Reshaping a nanobody against FtsK

The binder covers an acidic patch of FtsK, a cell division protein from Bacillaceae. The patch is formed by helices and neighbouring loops, with tyrosines among its aspartates and glutamates. All structures here are models, and the effects on binding are predicted from them, not measured.

Target: MSDQYLSDEIAEKHYEEAKEFVIAMQAASVSMMQRRFRIGYMSAAKIIDCLEENGIIGPYEGSKPRKILIQK

Starting nanobody: QVQLVETGGGLVQTGGSLRLSCKASGRTSDIKAVGWFRQAPGKERDFVAKIVWRFDRITYADSVKGRFTISRDNASNMVYLLMNNLKPEDTAVYYCAAIDIERAVFSRPKNYDYWGQGTQVTVSS

Predicted starting complex, target first:
């Protein structure tokens, strides 16, 4: 059994609410997901990955904030 | 309306290499991601690797990272899985699968709507 399934399951559970939250806030970070959903780093990072993969946010830009690709 | 066909499986010795191919046909312009999954006898279907068309984002399962490489060729509608340094625990039926809609998590088998028939990979010790 792989721990990746647990973090995937947690991320899937919160994905739609996370998408709405990020669009409303026009900001996205792993710490935002951790605080909003009271989840660990791995699951929160997975949510950010999924938002990027679906085109909701732009790619990692180092120290700069992620671009939000959907207008509120 | 996407059809997927895997090829390239077979019997190989420990430390060997194989390249699996996934040919997509049908409504391939709508594909958002292709994933490789594997299933050993008596086990659940496990994630191996995926490639997402947006930003060409690639992800590997930890157990194959550094040994397997996923790639795609848009002109031929092919997705490849190059498997190096194979081990007996890599023995499984390998499946390619595709998504053509938004999905919450692209590494979960249940979120893939189109599947190939599978190709057997057997790694002898």
């Amino acid at each position: 059994m792989s721990d990746q399934y647990l973090s995937d399951e947690i991320a899937e559970k919160h994905y739609e609410e996370a998408k709405e939250f990020v669009i409303a806030m026009q900001a996205a970070s792993v710490s935002m997901m951790q605080r909003r959903f009271r989840i660990g780093y791995m699951s929160a990072a997975k949510i950010i990955d999924c938002l990027e993969e679906n085109g909701i946010i732009g790619p990692y830009e180092g120290s700069k904030p992620r671009k939000i690709l959907i207008q509120k | 309306q996407v059809q997927l066909v895997e090829t390239g499986g077979g019997l190989v010795q420990t430390g060997g290499s194989l390249r699996l191919s996934c040919k997509a046909s049908g409504r391939t312009s709508d594909i958002k991601a292709v994933g490789w999954f594997r299933q050993a006898p008596g086990k659940e279907r496990d994630f191996v690797a995926k490639i997402v068309w947006r930003f060409d984002r690639i992800t590997y399962a930890d157990s194959v990272k550094g040994r397997f490489t996923i790639s795609r060729d848009n002109a031929s509608n092919m997705v490849y899985l190059l498997m190096n340094n194979l081990k007996p625990e890599d023995t499984a039926v390998y499946y390619c699968a595709a998504i053509d809609i938004e999905r919450a998590v692209f590494s979960r088998p249940k979120n893939y709507d189109y599947w190939g028939q599978g190709t057997q990979v057997t790694v002898s010790s």

Numbering runs sequentially along each chain, not by an antibody scheme. Every substitution is in the binder, and each round is compared with the baseline, the best design so far.

1. In CDR2, binder K50 forms a salt bridge with target E53, and in CDR3, S107 hydrogen-bonds to target D8. How do K to M at position 50 and S to H at position 107 change binding? Result: They erode predicted binding. The variant cannot be placed reliably. Losing the charge pair may matter, but the substitutions cannot be judged separately.

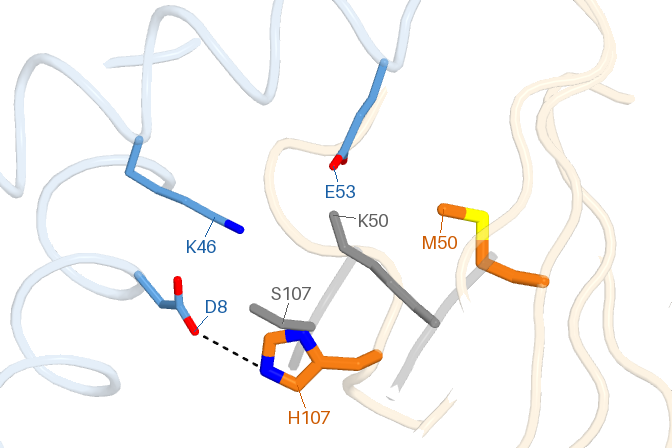
Positions 50 (K to M) and 107 (S to H) near target D8, K46 and E53, with old side chains gray, new ones orange and target residues blue. The close-ups each come from a single predicted structure, whose polar contacts are dashed; some don't hold up in repeat predictions, and the text doesn't count them.

2. Binder R54, in CDR2, rests against target G55. With R to Y at position 54, does the variant retain, exceed or fall short of baseline binding? Result: It roughly retains it, by prediction, and is not kept. Tyrosine touches target G55 and L69, while contacts elsewhere come and go. Arginine's charge seems dispensable here.

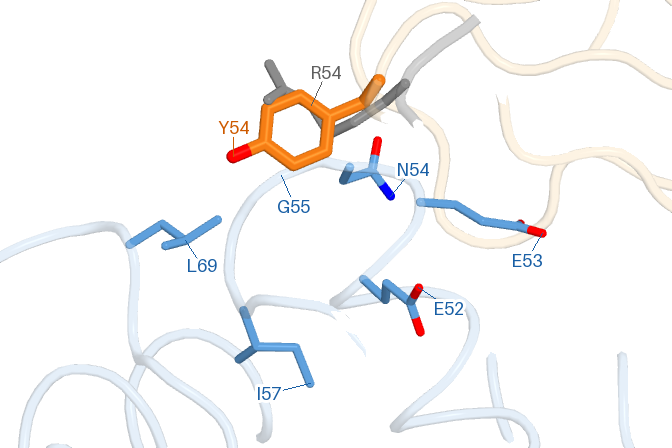
R to Y at position 54, beside target E53, G55 and L69.

3. Binder R103, in CDR3, hydrogen-bonds through its backbone to target N54. Would R to V at position 103 improve the design? Result: No, the predicted change is lateral, and the baseline stays. Valine makes the same backbone bond, which probably explains why the side chain matters little.

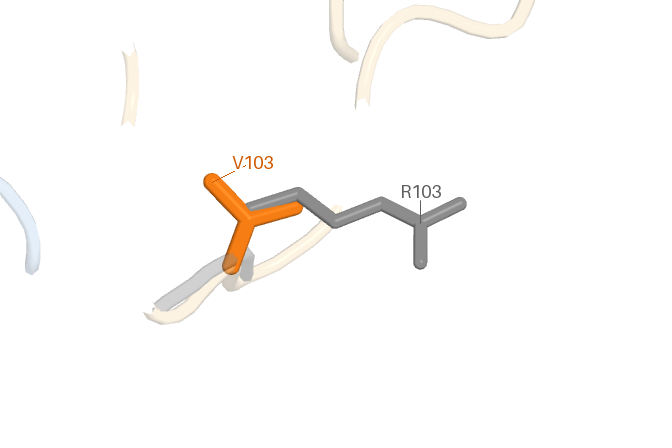
R to V at position 103, with no target residue near enough to draw.

4. Binder F55, in CDR2, lies against target E52 and P59. What does F to D at position 55 do to binding? Result: It weakens predicted binding. No dependable binding position emerges. Aspartate removes the ring and brings negative charge toward target E52, both plausible costs.

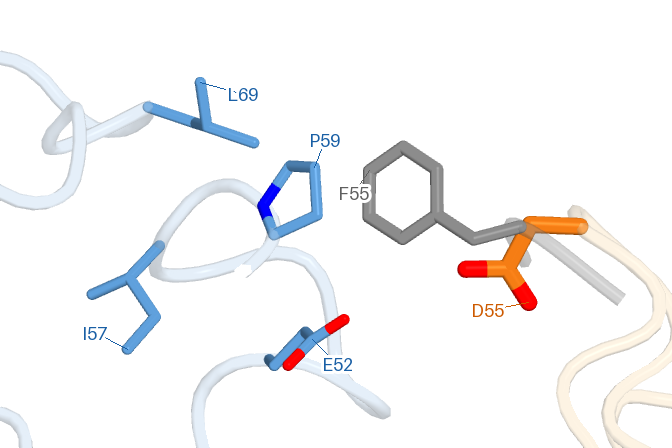
F to D at position 55, overlaid on the earlier pose near target E52, P59 and L69.

5. Binder K50 pairs with target E53, and K110, in CDR3, with target E12. How do K to V at position 50 and K to Y at position 110 compare with the baseline? Result: The variant is predicted to fall short. Its placement is uncertain. Removing positive charge opposite an acidic surface is a likely cause, though neither substitution is isolated.

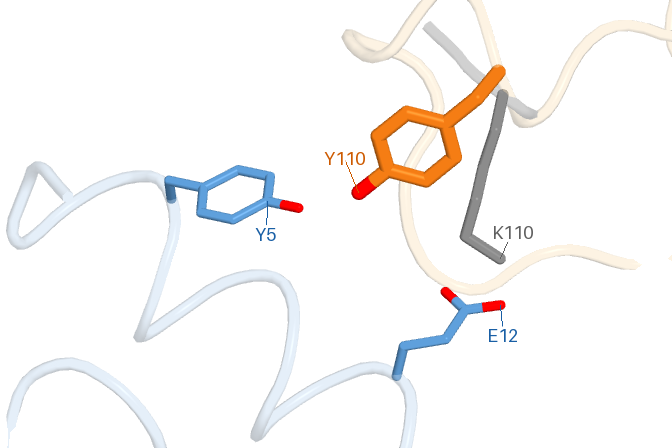
K to Y at position 110, near target Y5 and E12.

6. Binder R57, in CDR2, lies against target D49, E52 and E53 and forms salt bridges with them. Would R to G at position 57 be an improvement? Result: No, a predicted setback. The model finds no convincing arrangement, probably because glycine offers this acidic cluster neither charge nor reach.

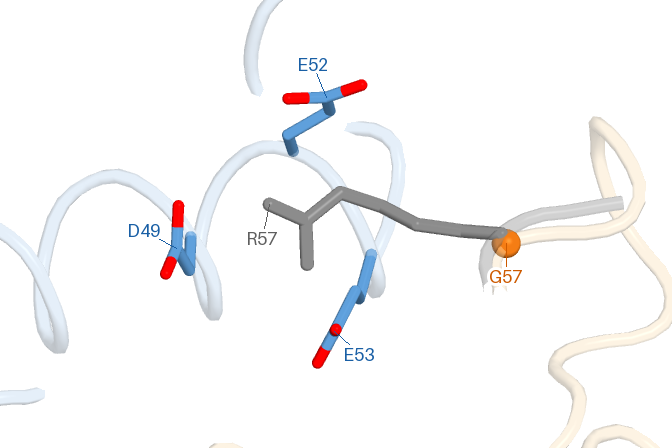
R to G at position 57, overlaid on the earlier pose near target D49, E52 and E53.

7. Binder R54 touches target G55, while R57 bridges to target D49, E52 and E53. How do R to I at position 54 and R to K at position 57 affect binding? Result: They boost predicted binding, and both enter the baseline. Isoleucine settles against target E53, and lysine keeps the salt bridges. Nonpolar contact beside preserved charge pairs may explain the gain, but neither substitution can take the credit alone.

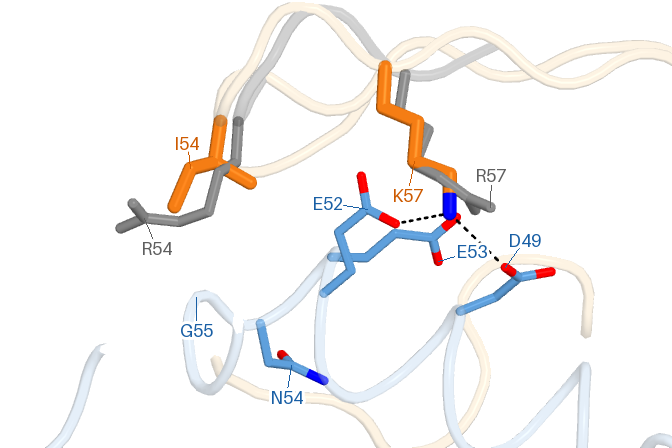
R to I at position 54 and R to K at position 57, near target D49, E52, E53 and G55.

8. Binder F55 now covers target E52, G58, P59 and L69. Does F to L at position 55 match, exceed or fall short of the baseline? Result: It falls short in the prediction. Leucine reaches only target E52, and binder I54 loses touch with target E53. Being hydrophobic is apparently not enough without the ring's breadth.

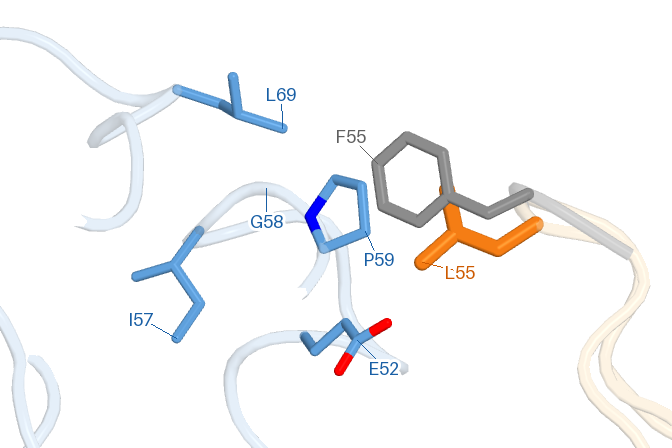
F to L at position 55, near target E52, G58, P59 and L69.

9. Binder V52, in CDR2, sits against target E53. Would V to Q at position 52 give a better design? Result: No, a large predicted setback. The complex cannot be modelled with confidence. A longer, polar side chain may fit poorly where compact valine meets the glutamate.

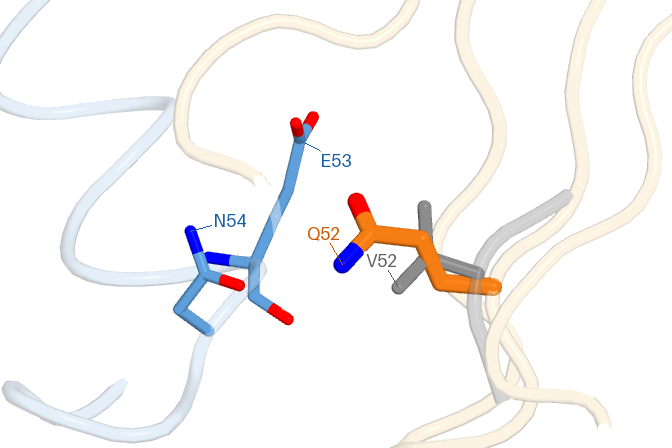
V to Q at position 52, overlaid on the earlier pose near target E53 and N54.

10. Binder S107 hydrogen-bonds to target D8. How does S to G at position 107 change binding? Result: It greatly boosts predicted binding and joins the baseline. Glycine only grazes target Y5 and D8, but binder framework residues E44, R45 and D46 gain contacts with target S2, Y5 and Q4, respectively. Binder K57 loses its bridge to target E52, and binder E102 leaves target Y15. Extra room or backbone freedom may let the framework engage the target's N-terminal stretch.

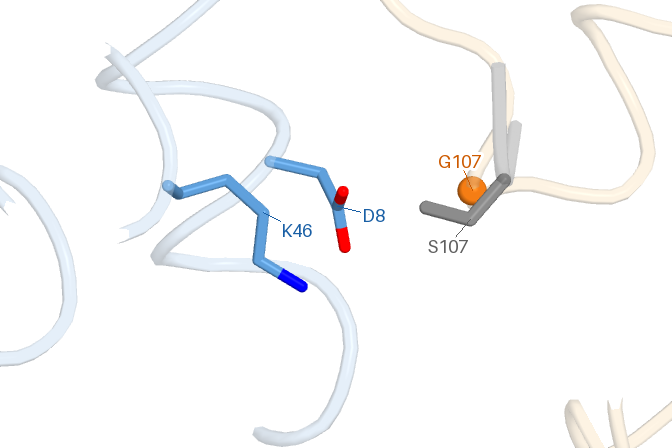
S to G at position 107, near target D8 and K46.

11. In this baseline, binder F55 still covers target E52, G58, P59 and L69. How does F to L at position 55 compare now? Result: It is predicted to fall far short. Leucine touches only target P59, and binder F47 loses its backbone bond to target Q4. Again, the smaller side chain seems unable to span the patch.

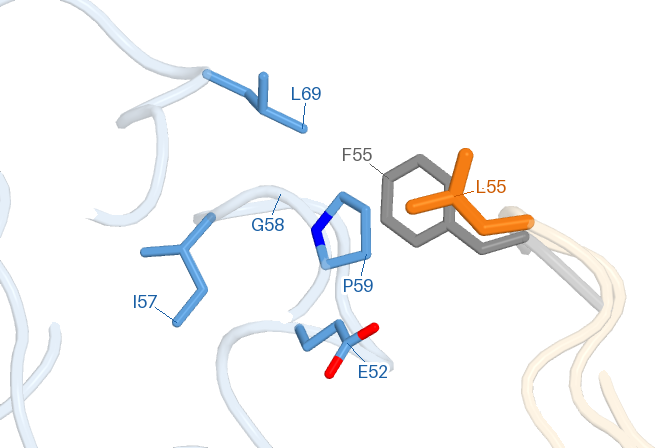
F to L at position 55, beside target E52, G58, P59 and L69.

12. Binder R108, in CDR3, leans on target Y5 and D8 and forms a salt bridge with target E12. Would R to K at position 108 improve matters? Result: No, the predicted setback is large. Lysine bridges to target E9 and E12 but leaves Y5, and framework contacts with target S2 and Q4 disappear. Charge alone evidently does not replace arginine's flat guanidinium group.

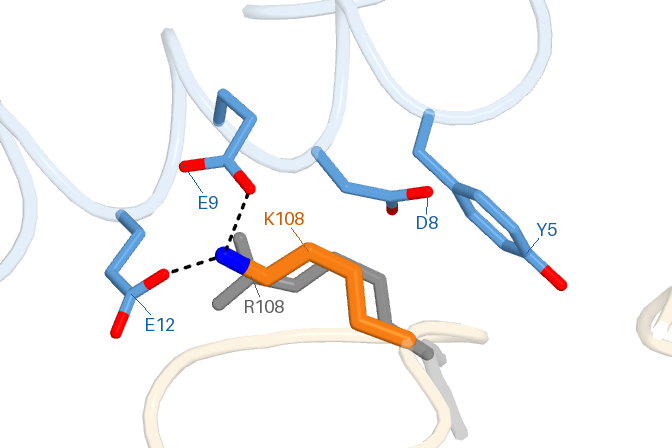
R to K at position 108, near target Y5, D8, E9 and E12.

13. Binder I54 rests on target E53. What does I to S at position 54 do to binding? Result: It sharply erodes predicted binding. The variant has no trustworthy placement. Arginine, tyrosine and isoleucine all offer more bulk than serine, so this position probably needs a substantial side chain.

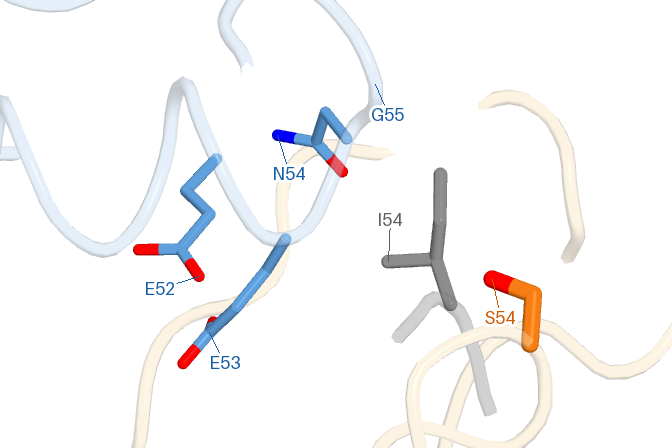
I to S at position 54, near target E53, N54 and G55.

14. Binder A104, in CDR3, touches target Y15 and makes a backbone hydrogen bond to target N54. Where does A to L at position 104 stand against the baseline? Result: It exceeds it in predicted binding and is carried forward. Leucine lies against target Y15 and N54. Backbone bonding to N54 shifts from binder positions 103 and 104 to V105, which trades target D8 and A11 for E53. The larger nonpolar side chain probably fills the space better as the loop adjusts.

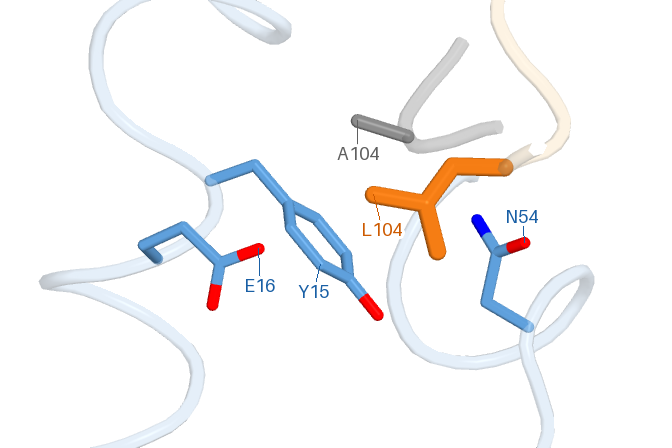
A to L at position 104, near target Y15, E16 and N54.

15. Binder R108 now contacts target Y5, D8 and E9 and bridges to target E12. Would R to W at position 108 make a better binder? Result: No, a large setback is predicted. Tryptophan touches the same residues and adds a backbone bond to target D8, but cannot form the salt bridge, a likely cost among these acids.

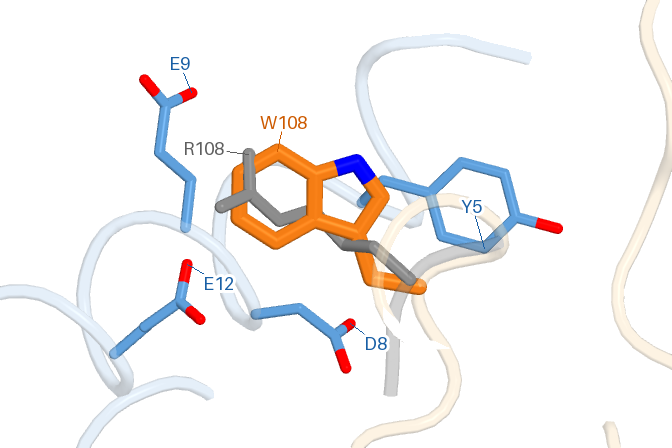
R to W at position 108, near target Y5, D8, E9 and E12.

16. Binder R108 keeps those contacts in the baseline. How does R to F at position 108 change binding? Result: It greatly weakens predicted binding. Phenylalanine touches target Y5, D8, E9 and E12. Binder K110 picks up a bridge to E12, while binder N111 loses its hydrogen bond there. With lysine and tryptophan also faring poorly, the site seems to need both arginine's charge and its shape.

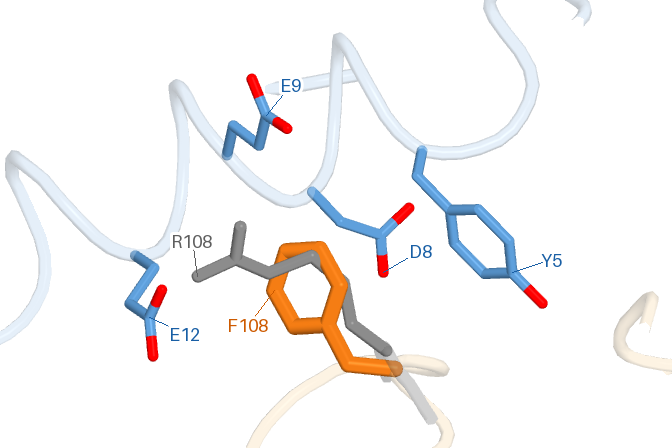
R to F at position 108, near target Y5, D8, E9 and E12.

17. Binder R103 has no consistent target contact, and G107 only brushes target Y5 and D8. Do R to K at position 103 and G to N at position 107 retain, exceed or fall short of baseline binding? Result: They fall short, by prediction. Lysine skims target N54, and asparagine hydrogen-bonds to target D8. These contacts do not explain the decline. Position 103 tolerated valine earlier, so losing glycine is the likelier cause, though it is not isolated.

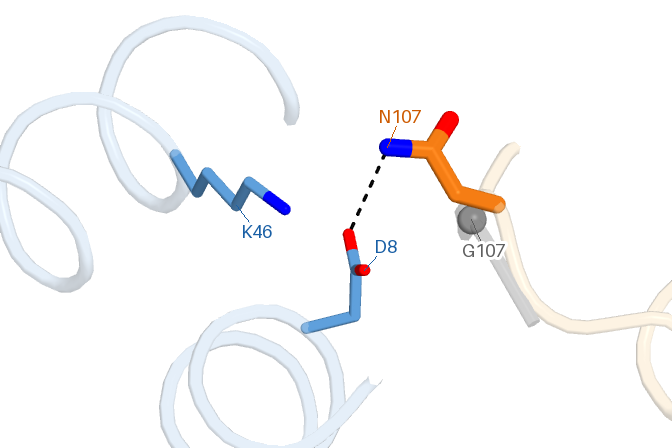
G to N at position 107, near target D8 and K46.

18. Binder G107 makes only glancing contact with target Y5 and D8. Would G to P at position 107 improve the design? Result: No, a predicted setback, and glycine stays. Proline presses against target D8, but its ring adds bulk and restricts the backbone, perhaps undoing what glycine allows.

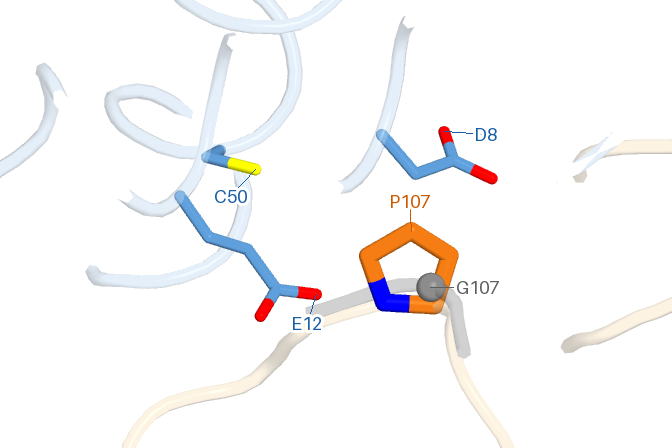
G to P at position 107, near target D8, E12 and C50.

The best design comes from round 14. It carries R to I at position 54, R to K at position 57, A to L at position 104 and S to G at position 107. Its interface is modelled with confidence, and its predicted binding is far better than the start's.

Final nanobody: QVQLVETGGGLVQTGGSLRLSCKASGRTSDIKAVGWFRQAPGKERDFVAKIVWIFDKITYADSVKGRFTISRDNASNMVYLLMNNLKPEDTAVYYCAAIDIERLVFGRPKNYDYWGQGTQVTVSS

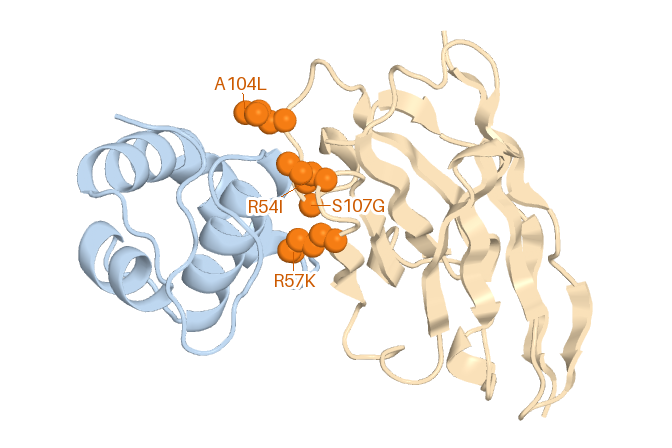
The final complex, with the target pale blue, the binder pale orange and the changed side chains as orange spheres.

Against this target, the predictions favor positive charge facing the acids: lysine or arginine at binder position 57 for target D49 and E53, and specifically arginine at 108 for target E12 and Y5. Binder K50 also pairs with target E53, though it was only replaced alongside other changes. Nonpolar contacts call for binder V52 and a sizeable residue such as I54 against target E53, the F55 ring over target P59, and L104 against target Y15. Glycine is preferred at 107, apparently helping the framework meet the target's N-terminal stretch, while position 103 looks tolerant. The predictions disfavor shrinking the side chains at 54 or 55, placing glutamine at 52, stripping the charge from 57 or 108, and adding a side chain at 107, even one that makes a hydrogen bond.